Binding a DUF2007 domain with a nanobody

A site made of a helix and a neighbouring strand poses a mixed chemical problem: a binder has to cover nonpolar side chains while finding partners for charged groups and exposed backbone. Here the site belongs to a DUF2007 domain-containing protein from Actinomycetota, and the binder is a nanobody (VHH) of 126 residues.

Target sequence: MGILQKFYALISKGPPADPNQPVELIVVSGPSGPMTLATLREAGFNAVGHETYNVLSRTTTDFRILVPRHEVERASELLNTIL

Starting nanobody sequence: QVQLVESGGGLVQPGGSLRLSCAASGFTFSNYIMNWVRQPPGKGLEWVSGINQNGSVDTYADSVEGRFTIIRDNDKKMVYLQMTSLKTEDTAVYYCAKDVHFIPSGGGLEVRIPSEGQGTQVTVSS

All structures and binding outcomes below are computed predictions, with no experimental measurements behind them. Residues are numbered sequentially along each chain, not by an antibody convention.

In the starting model, binder I33, W47, V57 and F102 cover the target helix, whose nonpolar face comprises I3, L4, F7, L10 and I11. Binder D62 and E65 form salt bridges with target K6, and the third binding loop, CDR3, reaches the target strand around V27. Each design makes one replacement in the parent sequence, meaning the best sequence so far, and is ranked against it.

1. I51T changes the start of the binder's CDR2, where isoleucine only grazes target L10. Once this replacement is made, the binder is predicted to grip the target about as tightly as the parent sequence does. Threonine grazes L10 too, which suggests that this side chain contributes little to the interface. The parent keeps I51.

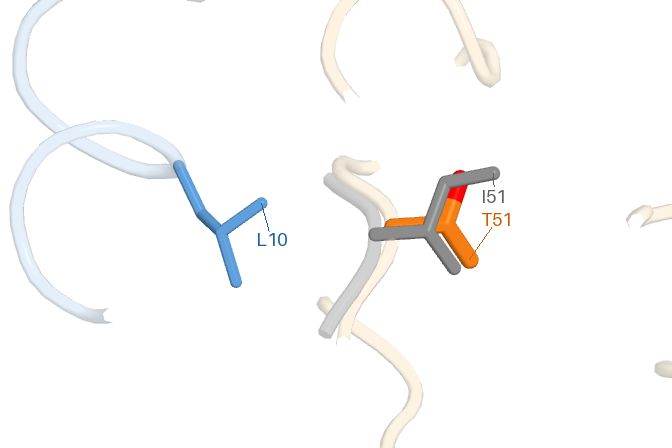
Binder I51T beside target L10, with the old side chain in gray, the new one in orange and the target's residues in blue. Dashes in these pictures mark polar contacts in a single prediction; a bond that most other predictions lack is treated as absent in the text.

2. I103V shortens a CDR3 side chain that rests against target V27. The binder with I103V should bind about as avidly as the parent sequence. Valine rests against target V28 instead, so one nonpolar contact with the strand seems to stand in for another. I103 is retained.

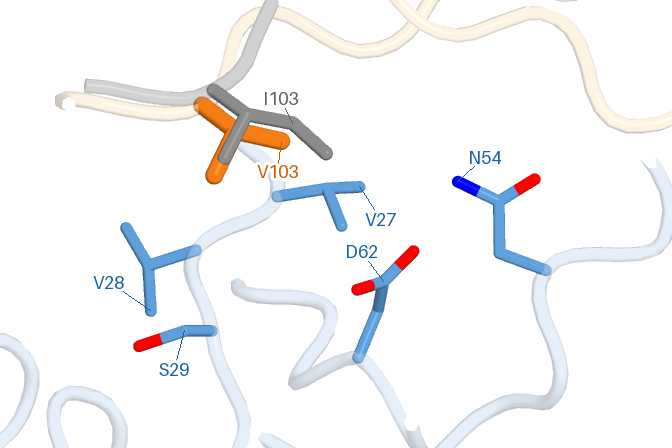
Binder I103V with target V27, V28, S29, N54 and D62.

3. I103L keeps the size of that same side chain on target V27 but moves its branch point. Computationally, the binder carrying I103L binds comparably to the parent sequence. Leucine makes only slight contact with V27, and binder F102 loses its backbone hydrogen bond to that residue. The contacts do not explain why these losses carry no clear cost. The parent is unchanged.

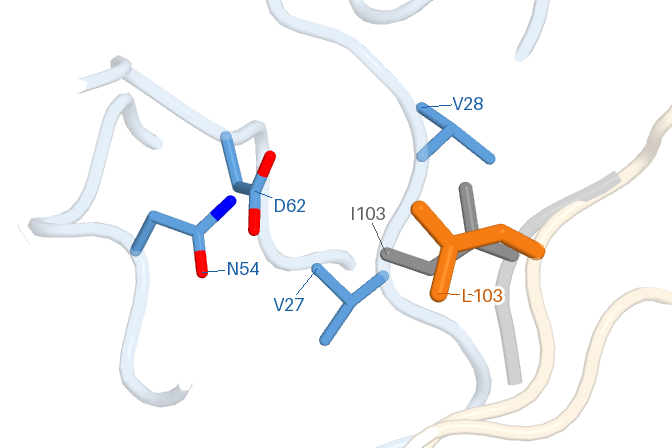
Binder I103L with target V27, V28, N54 and D62.

4. D58P places proline at the end of CDR2, where aspartate has marginal contact with target L10. The replacement is a predicted loss for binding. The model gives no reliable arrangement of the complex, so new contacts cannot be read. Proline restricts the backbone and removes an amide hydrogen, which may disturb the flanking binder residues V57 and T59, both packed on the helix. D58 stays.

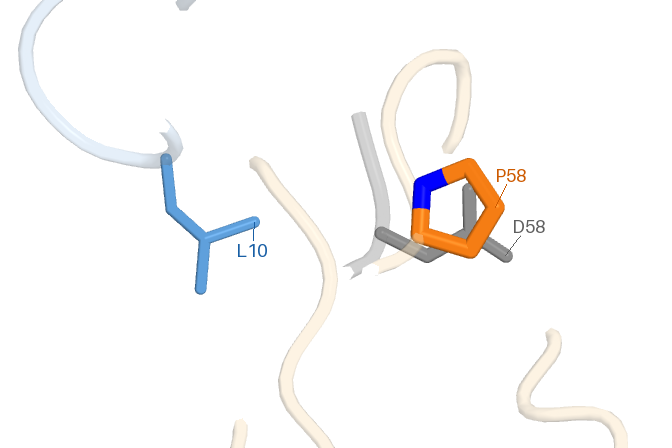
Binder D58P near target L10.

5. N52L exchanges a polar amide for a nonpolar side chain in CDR2. The asparagine lightly touches target L10 on the helix, along with G14 and P15 in the loop beyond it. With N52L in place, the binder is expected to grip more loosely than the parent sequence does. Its position on the target becomes uncertain; leucine may be too bulky or too nonpolar for this spot. The replacement is dropped.

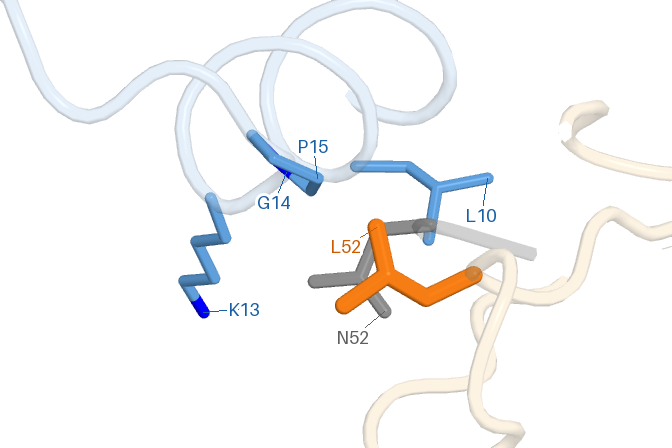
Binder N52L with target L10, K13, G14 and P15.

6. N52S puts a smaller polar residue in place of the same asparagine, which skims target L10, G14 and P15. The binder with N52S should bind more avidly than the parent sequence. Serine keeps those light contacts, and neighbouring binder Q53 now packs against target P15. Taken with the leucine result, this suggests that a small polar side chain lets CDR2 settle closer. N52S enters the parent sequence.

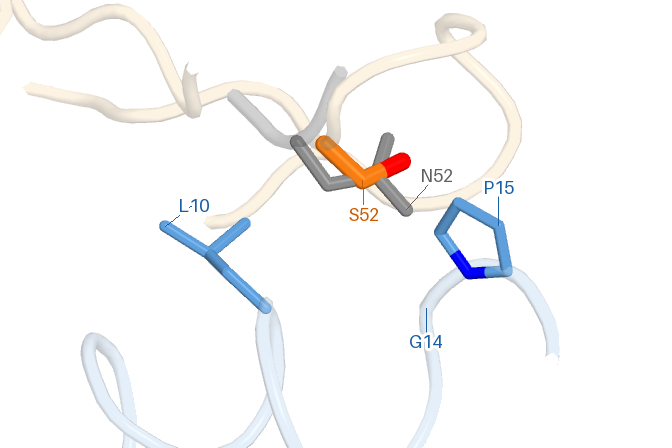
Binder N52S with target L10, G14 and P15.

7. V57R brings a long, positively charged side chain to CDR2, where valine packs against target L10 and K13. Computationally, this design binds very unfavorably compared with the parent sequence. No dependable pose emerges. Arginine probably gives up a compact nonpolar fit, and its charge may be repelled by K13. The parent keeps V57.

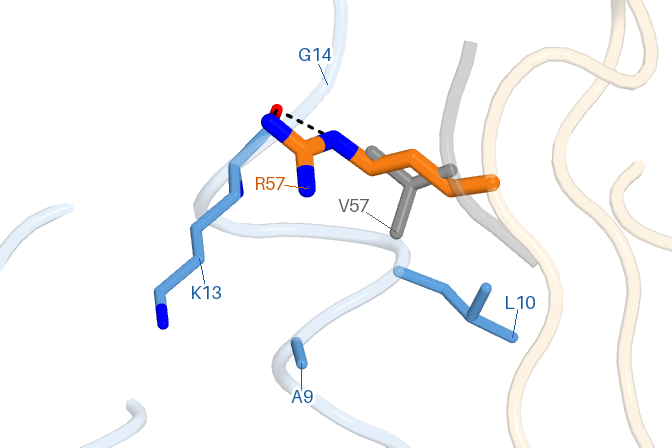
Binder V57R with target A9, L10, K13 and G14.

8. G50F adds an aromatic ring on the binder strand just before CDR2, where glycine scarcely reaches target L10. It is a large predicted loss for binding. The model cannot place this binder with confidence. A likely reason is that the helix lies close over position 50, leaving no room for a ring. G50 stays.

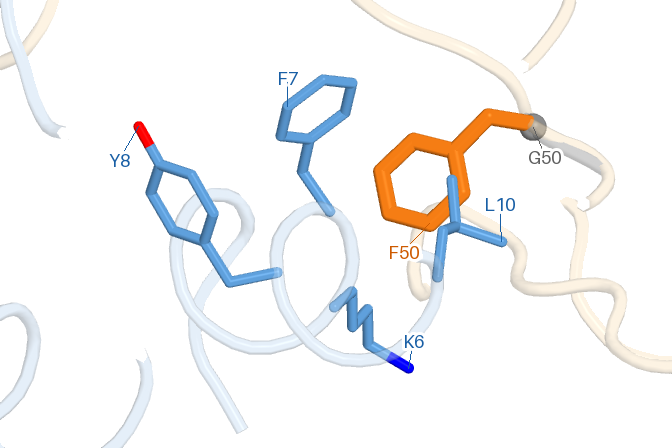
Binder G50F, laid onto the parent's pose, with target K6, F7, Y8 and L10.

9. V57A trims the valine lying against target L10 and K13 to a methyl group. Once it is made, the binder is predicted to hold the target more loosely than the parent sequence does. The bound geometry is again uncertain. Alanine adds neither charge nor bulk, so lost packing is the simplest inference, and arginine probably carries further penalties on top of that loss. V57 is retained.

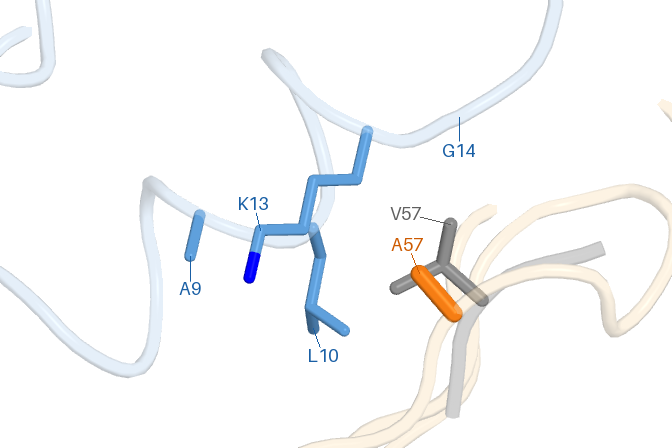
Binder V57A with target A9, L10, K13 and G14.

10. V100I adds one carbon to a CDR3 valine that only brushes target F7 and E24. The binder with V100I should bind more avidly than the parent sequence. Isoleucine packs against F7, so the extra reach plausibly fills a small gap beside the aromatic ring. V100I is carried forward alongside N52S.

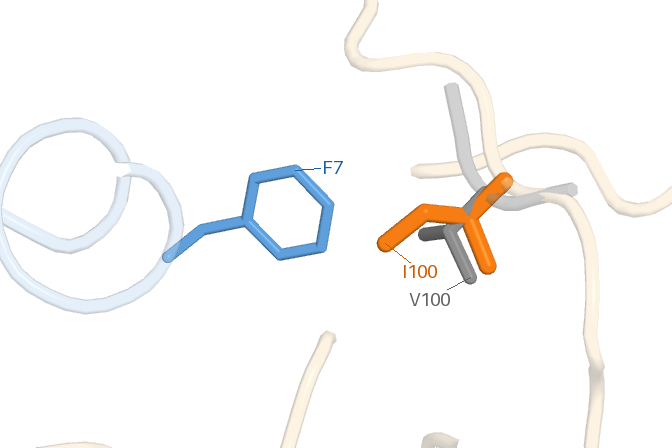
Binder V100I beside target F7.

11. T59P alters the binder strand after CDR2. Threonine here packs against target K6 and L10 and hydrogen-bonds to the K6 backbone. Computationally, the binder carrying T59P binds far less favorably than the parent sequence. Proline preserves the packing but has no hydroxyl to make the hydrogen bond. The backbone bond from binder F102 to target V27 also disappears, suggesting that the disturbance spreads across the interface. T59 stays.

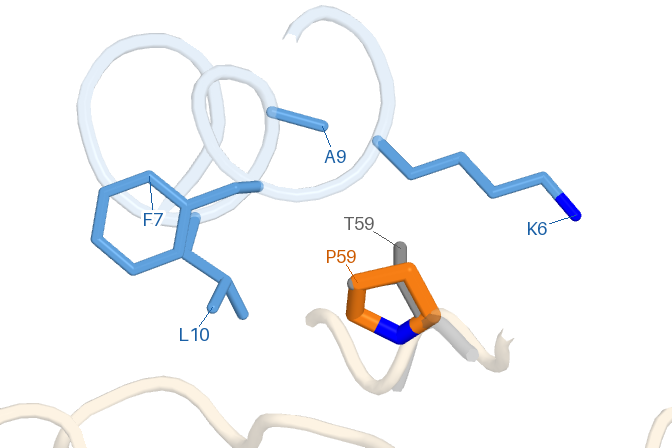
Binder T59P with target K6, F7, A9 and L10.

12. G50Y installs a hydroxyl-bearing ring at the glycine that lies just within reach of target L10. The modelled result is a large loss for binding. No trustworthy complex is obtained. Tyrosine fares much as phenylalanine does, which points to bulk as the difficulty, whatever the polarity of the ring. The parent is unchanged.

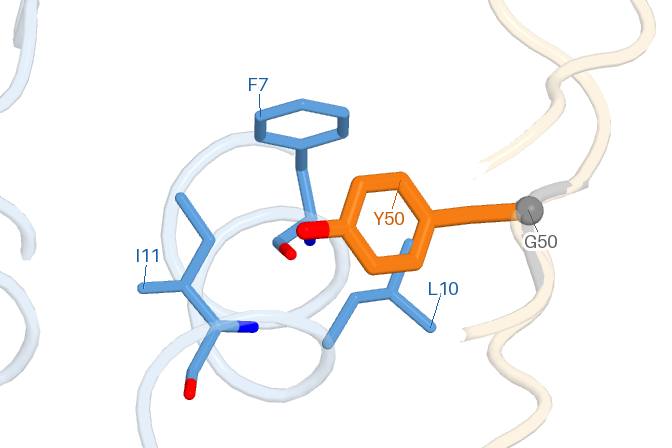
Binder G50Y, laid onto the parent's pose, with target F7, L10 and I11.

13. G50V gives that glycine, with its faint contact to target L10, a short branched side chain. Once G50V is made, the binder is expected to grip far more loosely than the parent sequence does. Its placement is unresolved. Even valine appears too large, although the binder may also depend on the backbone freedom of glycine here. G50 is retained.

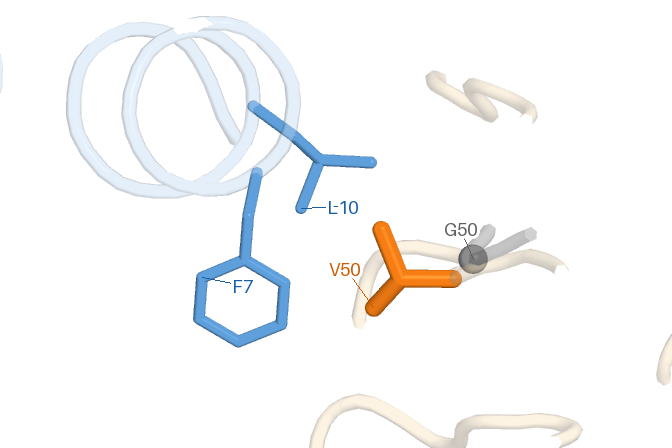
Binder G50V with target F7 and L10.

14. N35R changes the binder strand following CDR1, where asparagine makes glancing contact with target F7 and L10. The binder with N35R should bind much less avidly than the parent sequence. The model settles on no convincing pose. Arginine would probably crowd the nonpolar helix face and bury a charge there without a partner. N35 stays.

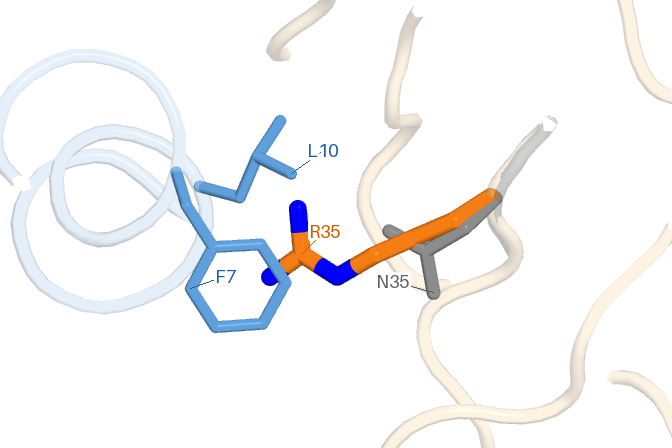
Binder N35R, laid onto the parent's pose, with target F7 and L10.

15. N54V puts a branched nonpolar residue at the tip of CDR2, where the parent's asparagine packs against target P15. Computationally, this design binds unfavorably compared with the parent sequence. Valine hardly meets P15. Farther away, binder H101 gains packing against target E24 and V55, while binder I103 loses its packing on target V27. Valine may suit the turn less well than asparagine and shift how the binder sits. The replacement is dropped.

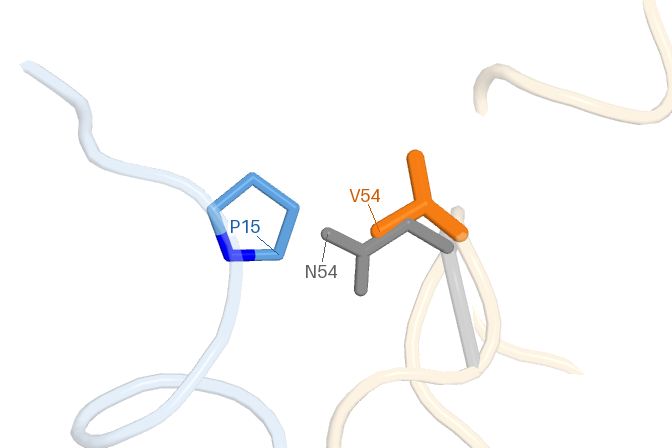
Binder N54V beside target P15.

16. P104L replaces a CDR3 proline that lies against target I26, V28 and L83. It is a predicted gain for binding. Leucine keeps the packing on I26 and L83, gives up that on V28, and forms backbone-to-backbone hydrogen bonds with target V27 and S29. Removing the proline ring restores an amide hydrogen and frees the backbone, which probably lets CDR3 pair with the target strand. P104L is carried forward.

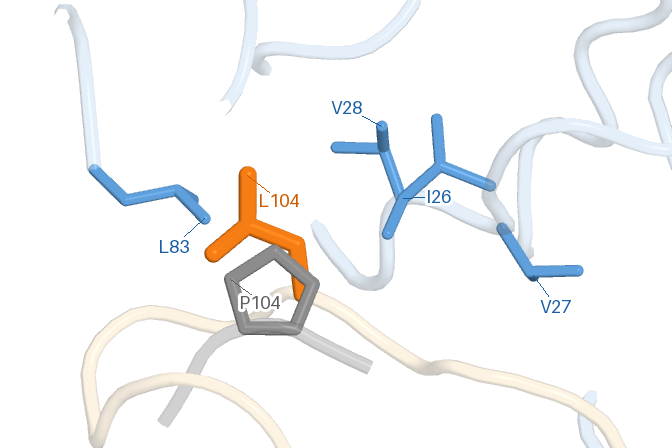
Binder P104L with target I26, V27, V28 and L83.

The best design of the series combines N52S, V100I and P104L. It ranks far above the starting sequence in predicted binding, and its interface is modelled with confidence.

Final nanobody sequence: QVQLVESGGGLVQPGGSLRLSCAASGFTFSNYIMNWVRQPPGKGLEWVSGISQNGSVDTYADSVEGRFTIIRDNDKKMVYLQMTSLKTEDTAVYYCAKDIHFILSGGGLEVRIPSEGQGTQVTVSS

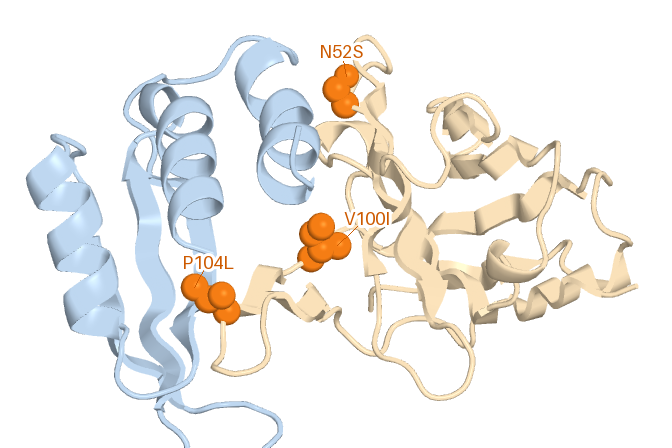
The whole final complex, with the target in pale blue, the binder in pale orange and the side chains changed by N52S, V100I and P104L as orange spheres.

Along the target helix, the predictions favor close nonpolar packing. Binder W47, I100 and F102 gather around target F7, while binder I33 and V57 cover target L10. Isoleucine is preferred to valine at binder position 100, and valine to alanine or arginine at 57. Target K6 is met by hydrogen bonds from binder T59 and Y60 and salt bridges from binder D62 and E65, although of these only T59 is varied here. Near target P15, the favored binder residues are small and polar: serine at 52 and asparagine at 54.

Along the target strand, the predictions favor a CDR3 backbone able to hydrogen-bond with target V27 and S29, with binder L104 covering target I26 and L83. Binder position 103 accepts isoleucine, valine or leucine about equally. Binder H101, L109 and R112 complete the modelled interface at target E24, L4 and L56, respectively.

The binder changes to avoid are aromatic or branched side chains at G50, arginine at 35 or 57, proline at 58 or 59, and branched nonpolar residues at 52 or 54. Several of these positions hardly touch the target, so a light contact does not by itself mean that there is room to add a larger side chain.